# Replacements in a nanobody against UPF0225 protein AUL38_09865

The target was UPF0225 protein AUL38_09865 from Actinomycetes, or possibly one domain of it.

Target sequence: MSSSDLDATIPCPCGLGSPYAACCGPIHDGRPAPTASQLMRSRYSAFALGLSDYLLRSWHASTRPSELELDADTRWLRLIIESAEHGGPFDAAGTVTFAAIGRTPEGRFEQRERSRFVREGGNWFYVDGDEPQA

Starting nanobody, numbered sequentially along the chain: EVQLVESGGGVVQPGGSLRLSCAASGFILSNHLTYWYRQAAGIERELIASILNGGLKVYVDSVKGRFTISRDNSENTMYLQMNSLRAEDTGLYYCAAKPKRGRLNSAYYWGQGTLVTVSS

Predicted starting complex, target first:
């Protein structure tokens, strides 16, 4: 499913309160995300909407999988950006710590991650992540 | 250069042992569920061993008691110790890493396979 097949008036899954067409939609269609945090929001929306091609394009080549299968039984409910270190419009790298709430038939769950991003050629890319330290 | 690379396959006599290794590069293996599969000629690829959430190890009946799956997170590597090998264990052995359920930014990865031949 491409972003052009989506109702552009839906609320953006990333949770900033704007319609998809005014939030993550343009980024999915090729506009560079201005910050690492905005890239993370665009990737969350892509996971929620099943946009695997966008996820692969926004993965840094050093860590990009050869193919991506999304879990059809997971429904993403909420993204909370908890913090960011660097990753601004003029930085070349940054980290974003987030919590994401999902649901499967077995119930609700939470994922927390500290994610690394790099900017190359004016574009932010996801590199990898780990669980935040307790 | 994200990959899983198996090694340790070879030719062994019945009753023998092999230790397969699967090294992960470009991603953190401990963030994934981990698996070994095998495929014999003319048969569908078969899941044979897993490390699931909480470190739970699961085996199919045909290998239970003979094979042991393990993972060394400091080396980003998982292993399959295969003991008491039988002719029917012959096949191509694949490691795989599957995102933990509900995990953003995780990918499903497969190795290329390593051949195990058990022959008398």
């Amino acid at each position: 499913m491409s972003s052009s097949d989506l109702d552009a008036t839906i609320p953006c899954p990333c949770g900033l309160g704007s319609p998809y067409a005014a939030c993550c939609g343009p980024i999915h269609d090729g506009r560079p995300a201005p910050t690492a945090s905005q890239l993370m929001r665009s990737r969350y929306s892509a996971f929620a909407l099943g946009l695997s091609d966008y996820l692969l394009r926004s993965w840094h080549a050093s860590t990009r999988p050869s193919e991506l299968e999304l879990d059809a039984d997971t429904r993403w409910l909420r993204l909370i950006i908890e913090s960011a270190e660097h990753g601004g419009p003029f930085d070349a790298a940054g980290t974003v710590t987030f919590a994401a709430i999902g649901r499967t038939p077995e119930g609700r769950f939470e994922q927390r991650e500290r994610s690394r991003f790099v900017r190359e050629g004016g574009n932010w890319f996801y590199v990898d992540g780990d669980e935040p330290q307790a | 250069e994200v990959q899983l690379v198996e090694s340790g396959g070879g030719v062994v006599q019945p009753g023998g042992s092999l230790r397969l290794s699967c090294a992960a590069s470009g991603f953190i293996l401990s963030n994934h569920l981990t698996y070994w599969y095998r495929q014999a000629a003319g048969i569908e690829r078969e899941l044979i061993a897993s490390i699931l959430n909480g470190g739970l190890k699961v085996y199919v009946d045909s290998v239970k008691g003979r094979f042991t799956i393990s993972r060394d997170n400091s080396e980003n590597t998982m292993y399959l110790q295969m003991n008491s090998l039988r002719a029917e264990d012959t096949g191509l052995y694949y490691c795989a890493a599957k995102p933990k359920r509900g995990r953003l930014n995780s990918a499903y990865y497969w190795g290329q396979g390593t051949l195990v031949t058990v022959s008398s």

All structures and effects on binding described here were computed, so they are plausible estimates and not measurements.

## Arg101Leu + Asn105Val

The variant with Arg101Leu + Asn105Val, both in the binder's CDR3 loop, scored below the starting design, which remained the current lead. Binder Arg101 had rested against target Thr104 and formed a salt bridge with Glu106. Binder Asn105 had hydrogen-bonded to target Arg43 and Glu113 while touching Tyr126. Hydrocarbon side chains cannot make those polar interactions, a plausible cost, but the variant had no reliable pose and neither replacement could be blamed alone.

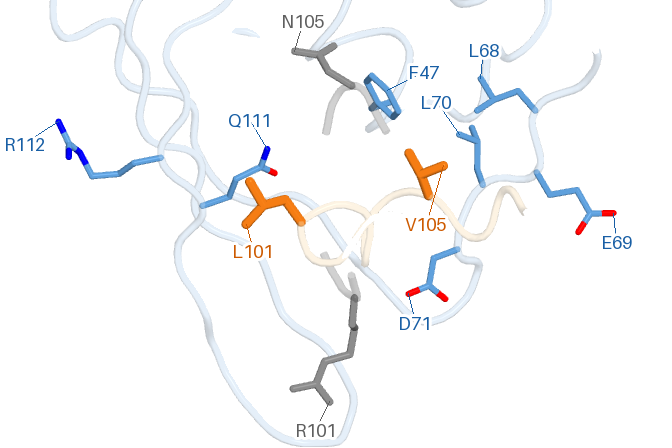
Arg101Leu + Asn105Val is laid onto the earlier pose, with old side chains gray, new ones orange and target residues, including Phe47, Asp71 and Gln111, blue. In every panel, a dashed line is a polar contact in that particular model; the text goes by what most predictions agree on, which may be fewer bonds.

## Leu104Val

Leu104Val, also in CDR3, was predicted to diminish binding. The binder's leucine had nestled among target Tyr44, Phe47, Trp76, Phe98, Ala100 and Gln111, with its backbone hydrogen-bonded to Gln111. The variant's placement was uncertain, but valine is shorter and branches closer to the backbone, so it probably filled this largely aromatic pocket less well.

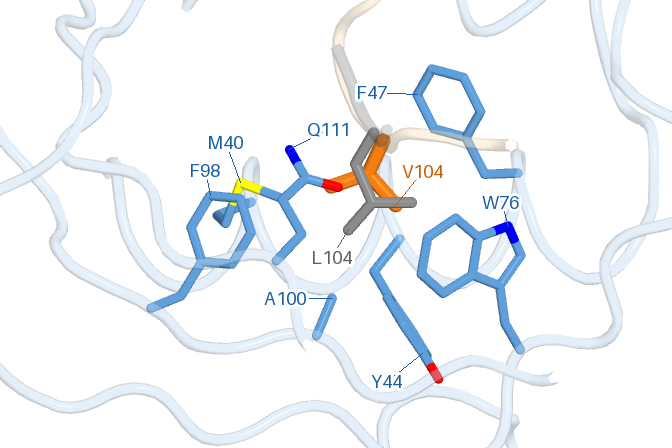
Leu104Val is shown with target residues including Tyr44, Phe47, Trp76 and Phe98.

## Leu104Asn

With Leu104Asn, the binder scored below the current lead and found no convincing position on the target. Asparagine resembles leucine in size, but its amide needs hydrogen-bond partners. Burying it among aromatic rings would probably strip away water with little in return.

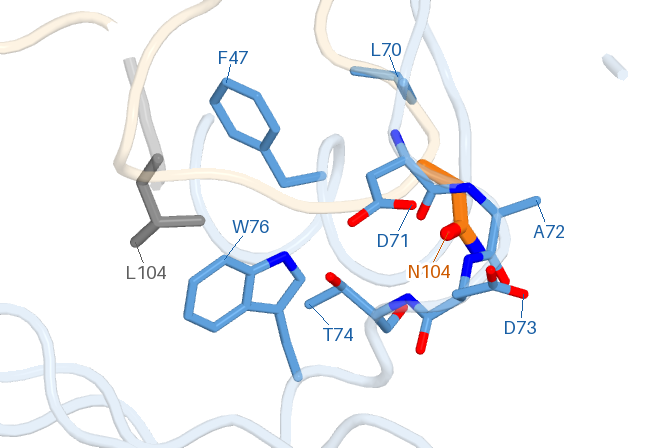
Leu104Asn is overlaid on the earlier pose, with target Phe47, Leu70 and Trp76.

## Arg103Asn + Ser106Phe

The CDR3 pair Arg103Asn + Ser106Phe was predicted to diminish binding. Binder Arg103 had leaned on target Gln111, while binder Ser106 had only grazed target Trp59 and Leu68. Shortening one side chain may have lost packing, and enlarging the other may have caused crowding, but no dependable pose was available to check either idea.

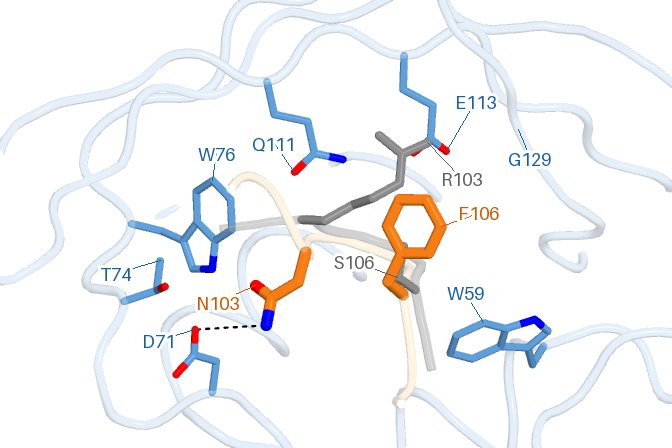
Arg103Asn + Ser106Phe appears with target Trp59, Trp76 and Gln111.

## Gly102Ala + Asn105Arg

Together, Gly102Ala + Asn105Arg scored below the current lead. Binder Gly102 in CDR3 had lightly brushed target Asp71, Thr74, Trp76, Phe109 and Gln111, and the new contacts were unclear. Alanine may have restricted the loop, or arginine at 105 may have been repelled by target Arg43.

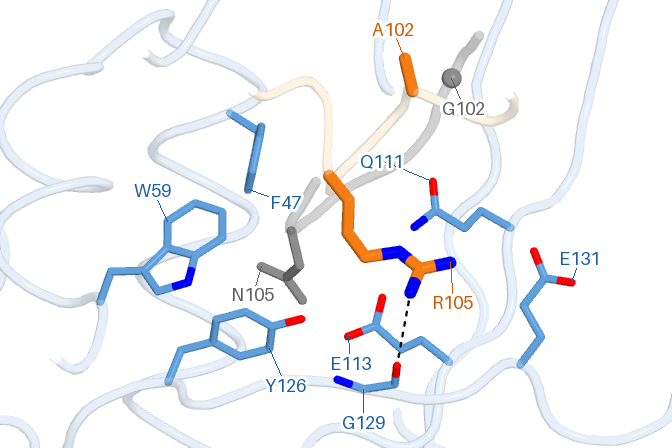
Gly102Ala + Asn105Arg is drawn with target Gln111, Glu113 and Tyr126.

## Arg103Phe + Asn105Leu

Predicted binding diminished with Arg103Phe + Asn105Leu, and the complex could not be modelled reliably. Leucine lacks the amide with which binder Asn105 had linked target Arg43 and Glu113. That loss may have mattered, although the phenylalanine could also have contributed.

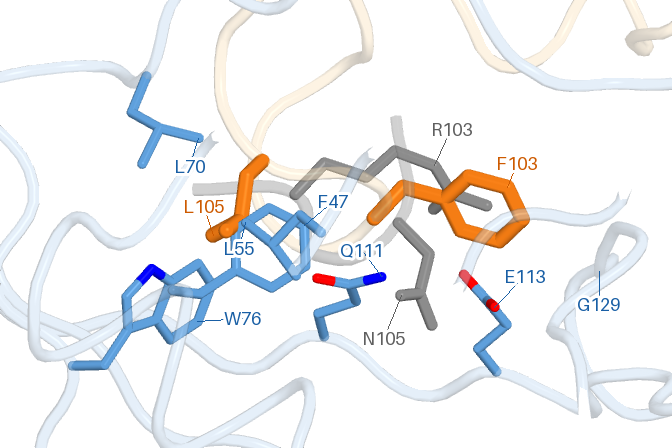
Arg103Phe + Asn105Leu is laid onto the earlier pose, with target Trp76, Gln111 and Glu113.

## Arg103Glu + Leu104Gly

Arg103Glu + Leu104Gly scored below the starting design, still the current lead. No clear pose emerged. Glycine removed the side chain that had filled the aromatic pocket, and glutamate reversed a charge on a loop facing several acidic target residues. Either change could have been costly.

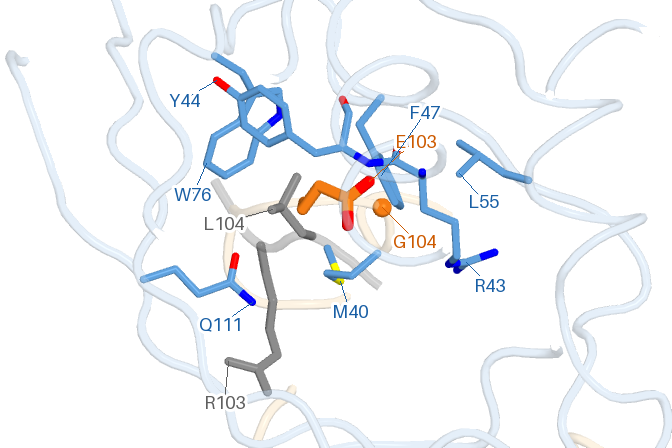
Arg103Glu + Leu104Gly is superimposed on the earlier pose, with target Tyr44, Phe47 and Trp76.

## Arg103Tyr + Tyr109Arg

Arg103Tyr + Tyr109Arg, both in CDR3, was predicted to boost binding, and this variant became the current lead. Binder Tyr103 kept the contact with target Gln111 and added target Phe109. Binder Arg109 lay against target Pro65, as tyrosine had, and also hydrogen-bonded to the backbone of Thr63, a role suited to arginine's long reach and many donors.

In the binder's CDR1, Gly26 and Phe27 gained backbone hydrogen bonds to the backbone of target Gly129, and binder Ile28 met target Glu113. This comparison alone could not divide the credit between the replacements.

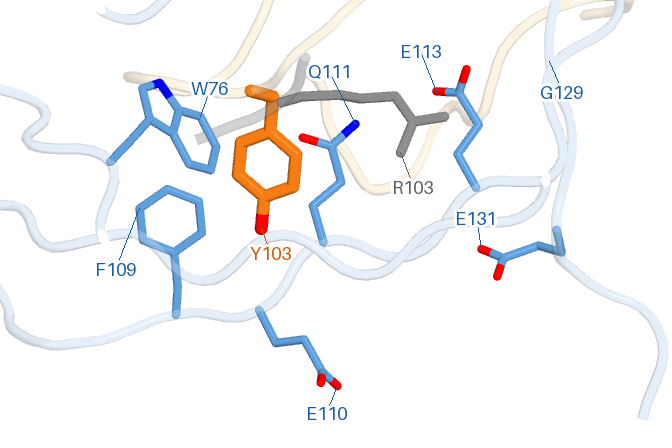
Arg103Tyr is shown with target Trp76, Phe109 and Gln111.

## Gly102Arg

Adding Gly102Arg gave a variant that scored below the current lead. The binder's glycine had made only glancing contact with target Asp71, Thr74, Trp76 and Phe109. Arginine might in principle pair with Asp71, but no trustworthy pose supported that. Perhaps the loop, as then arranged, had no room for it.

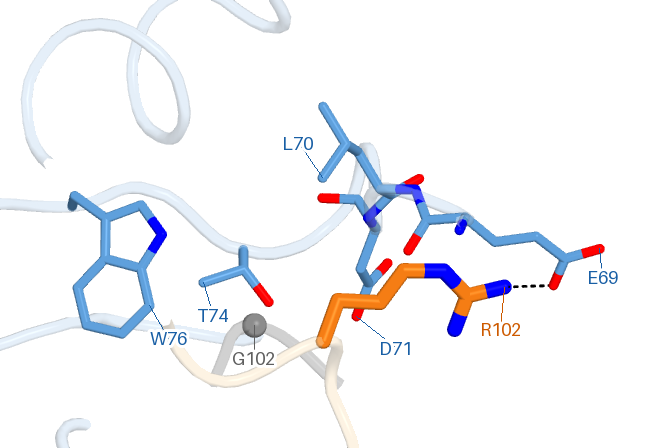
Gly102Arg appears with target Asp71, Thr74 and Trp76.

## Tyr103Phe

Tyr103Phe was predicted to diminish binding greatly, leaving the binder's placement unresolved. Only a hydroxyl group was removed, and binder Tyr103 had touched target Phe109 and Gln111 without an identified hydrogen bond. The contacts did not explain so large a loss.

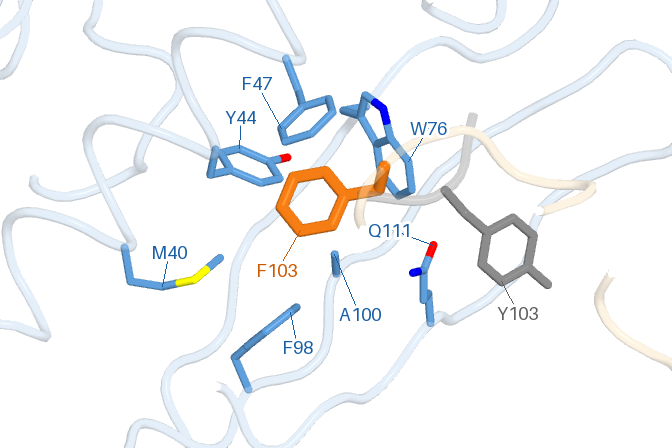
Tyr103Phe is drawn with target Phe47, Trp76 and Gln111.

## Asn105Leu

On its own, Asn105Leu scored far below the current lead and gave no credible pose. Leucine is similar in size to the binder's asparagine but cannot hydrogen-bond to target Arg43 and Glu113. This single replacement was the clearest evidence that the position needed its compact polar group.

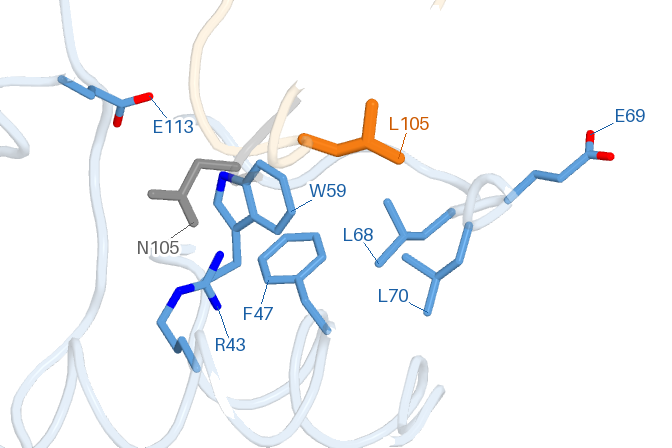
Asn105Leu is shown with target Arg43, Trp59 and Glu113.

## Phe27Ser + Lys98Glu

Phe27Ser + Lys98Glu, in CDR1 and CDR3 respectively, was predicted to diminish binding. Binder Ser27 kept the backbone bond to target Gly129, touched Asp130 and Glu131, and hydrogen-bonded to the Glu131 backbone. Binder Lys98 had skimmed target Glu69, whereas glutamate held no steady contact, possibly because like charges repel. Binder Val2 also lost contact with target Thr63. New contacts at one position thus did not guarantee an overall gain.

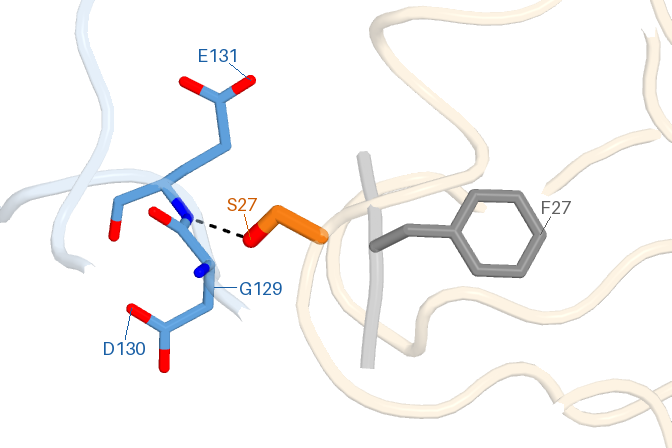
Phe27Ser appears with target Gly129, Asp130 and Glu131.

## Arg101Leu + Leu104His

The Arg101Leu + Leu104His variant scored far below the current lead and could not be placed with confidence. In the current lead, binder Arg101 formed salt bridges with target Asp71 and Asp73, which leucine cannot do. Histidine also brought a polar ring to the position that had filled the aromatic pocket. Either or both may have caused the drop.

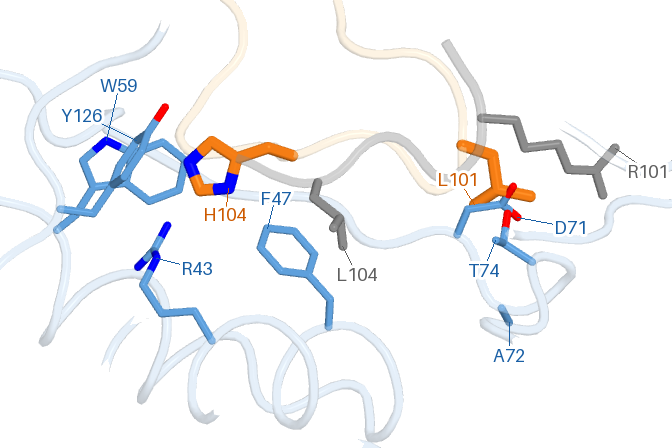
Arg101Leu + Leu104His is overlaid on the earlier pose, with target Phe47, Asp71 and Thr74.

## Tyr103Arg

Tyr103Arg, which restored the starting residue, scored above the current lead and was carried forward. Like tyrosine, the binder's arginine lay against target Phe109 and Gln111, so those contacts did not explain the gain, though positive charge may have suited the acidic surroundings. The new lead differed from the start only by Tyr109Arg, which isolated that replacement as favorable.

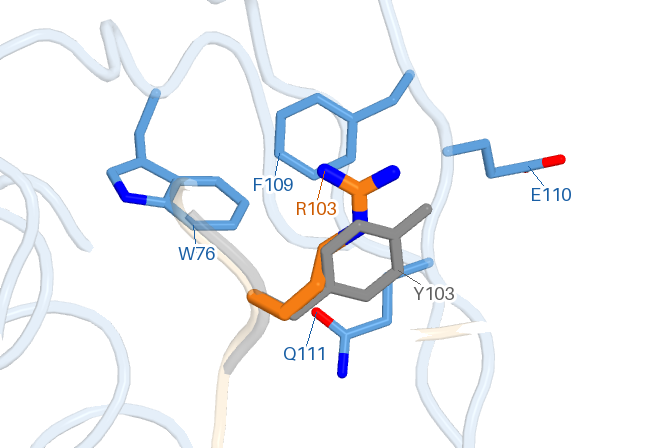
Tyr103Arg is drawn with target Trp76, Phe109, Glu110 and Gln111.

## Gly102Arg beside Arg103

In this background, Gly102Arg was predicted to diminish binding sharply and was not kept. The backbone of binder Gly102 had hydrogen-bonded to target Thr74, while the variant had no well-defined pose. Three consecutive arginines at 101 to 103 may have crowded or repelled one another, although the replacement had also fared poorly beside Tyr103.

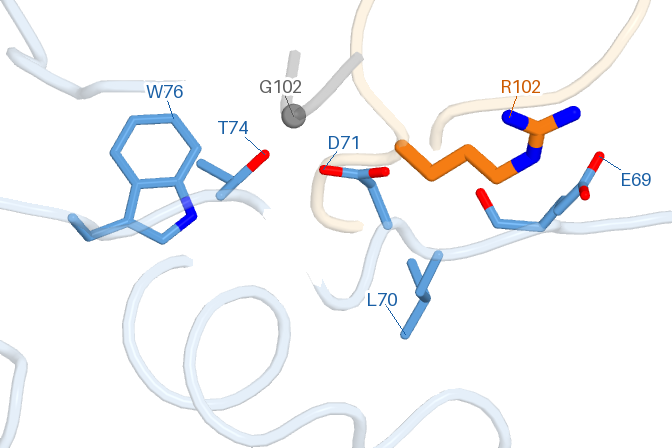
Gly102Arg is laid onto the earlier pose, with target Asp71, Thr74 and Trp76.

## Arg101Ser + Gly102Arg

Arg101Ser + Gly102Arg was predicted to boost binding and became the current lead. Binder Arg101 had formed salt bridges with target Asp71 and Asp73 and touched Pro105, whereas serine merely brushed target Phe109 and Gln111. Binder Arg102 traded glycine's bond to target Thr74 for a salt bridge with Glu113 and a hydrogen bond to Tyr126.

The pose shifted as well. In the binder's framework, Tyr37 met target Glu69, and binder Arg45 formed salt bridges with target Glu67 and Glu69. The CDR1 backbone bonds to target Gly129 were lost, as was binder Val2's contact with target Thr63. Since Gly102Arg had twice scored below the current lead with Arg101 present, serine plausibly let the loop accommodate it, but Arg101Ser was never tested alone.

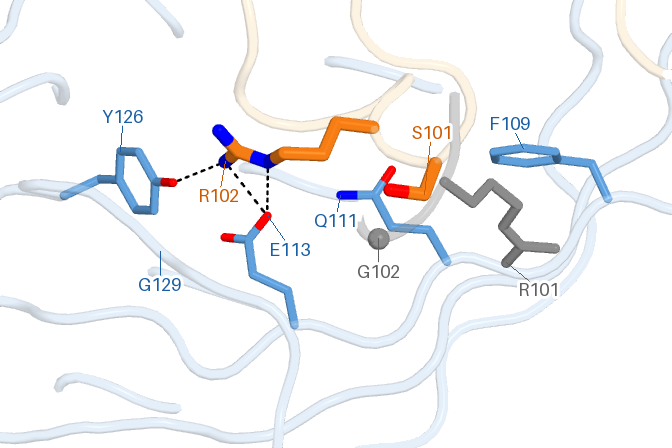
Arg101Ser + Gly102Arg is shown with the old binder laid onto the new pose, alongside target Phe109, Gln111, Glu113 and Tyr126.

## Arg101Ser + Gly102Arg + Tyr109Arg

The best design overall carried Arg101Ser + Gly102Arg + Tyr109Arg. It scored far above the start, and its interface was predicted with confidence.

Final sequence: EVQLVESGGGVVQPGGSLRLSCAASGFILSNHLTYWYRQAAGIERELIASILNGGLKVYVDSVKGRFTISRDNSENTMYLQMNSLRAEDTGLYYCAAKPKSRRLNSAYRWGQGTLVTVSS

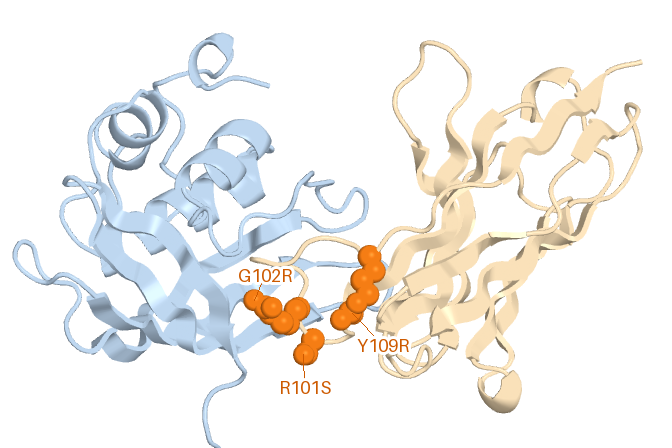
The whole final complex shows the target in pale blue, the binder in pale orange and the side chains that differ from the start as orange spheres.

## What this target wants from a binder

The predictions favored a CDR3 anchored by Leu104 and Asn105. In the final complex, the leucine sat against target Phe47, Trp76 and Phe98 with its backbone bonded to Gln111, while the asparagine linked target Arg43 and Glu113. Every variant that changed either residue scored below its lead.

Around these anchors, the models favored well-placed positive charge. Binder Arg103 ended up pairing with target Asp71, Asp73 and Glu106, binder Arg102 with target Glu113, and binder Lys98 with target Asp71. The binder's framework Tyr37, Arg45 and Trp110 gathered around target Glu69, and its CDR2 covered target Pro105 and Glu106. Arginine was also preferred at binder position 109, although its contacts belonged to the earlier pose.

The predictions argued against smaller or polar side chains at binder position 104, hydrophobic ones at 105, phenylalanine at 103, and arginine at 102 while Arg101 remained. Variants adding glutamate at 98 or 103 were also disfavored, though each carried a second replacement.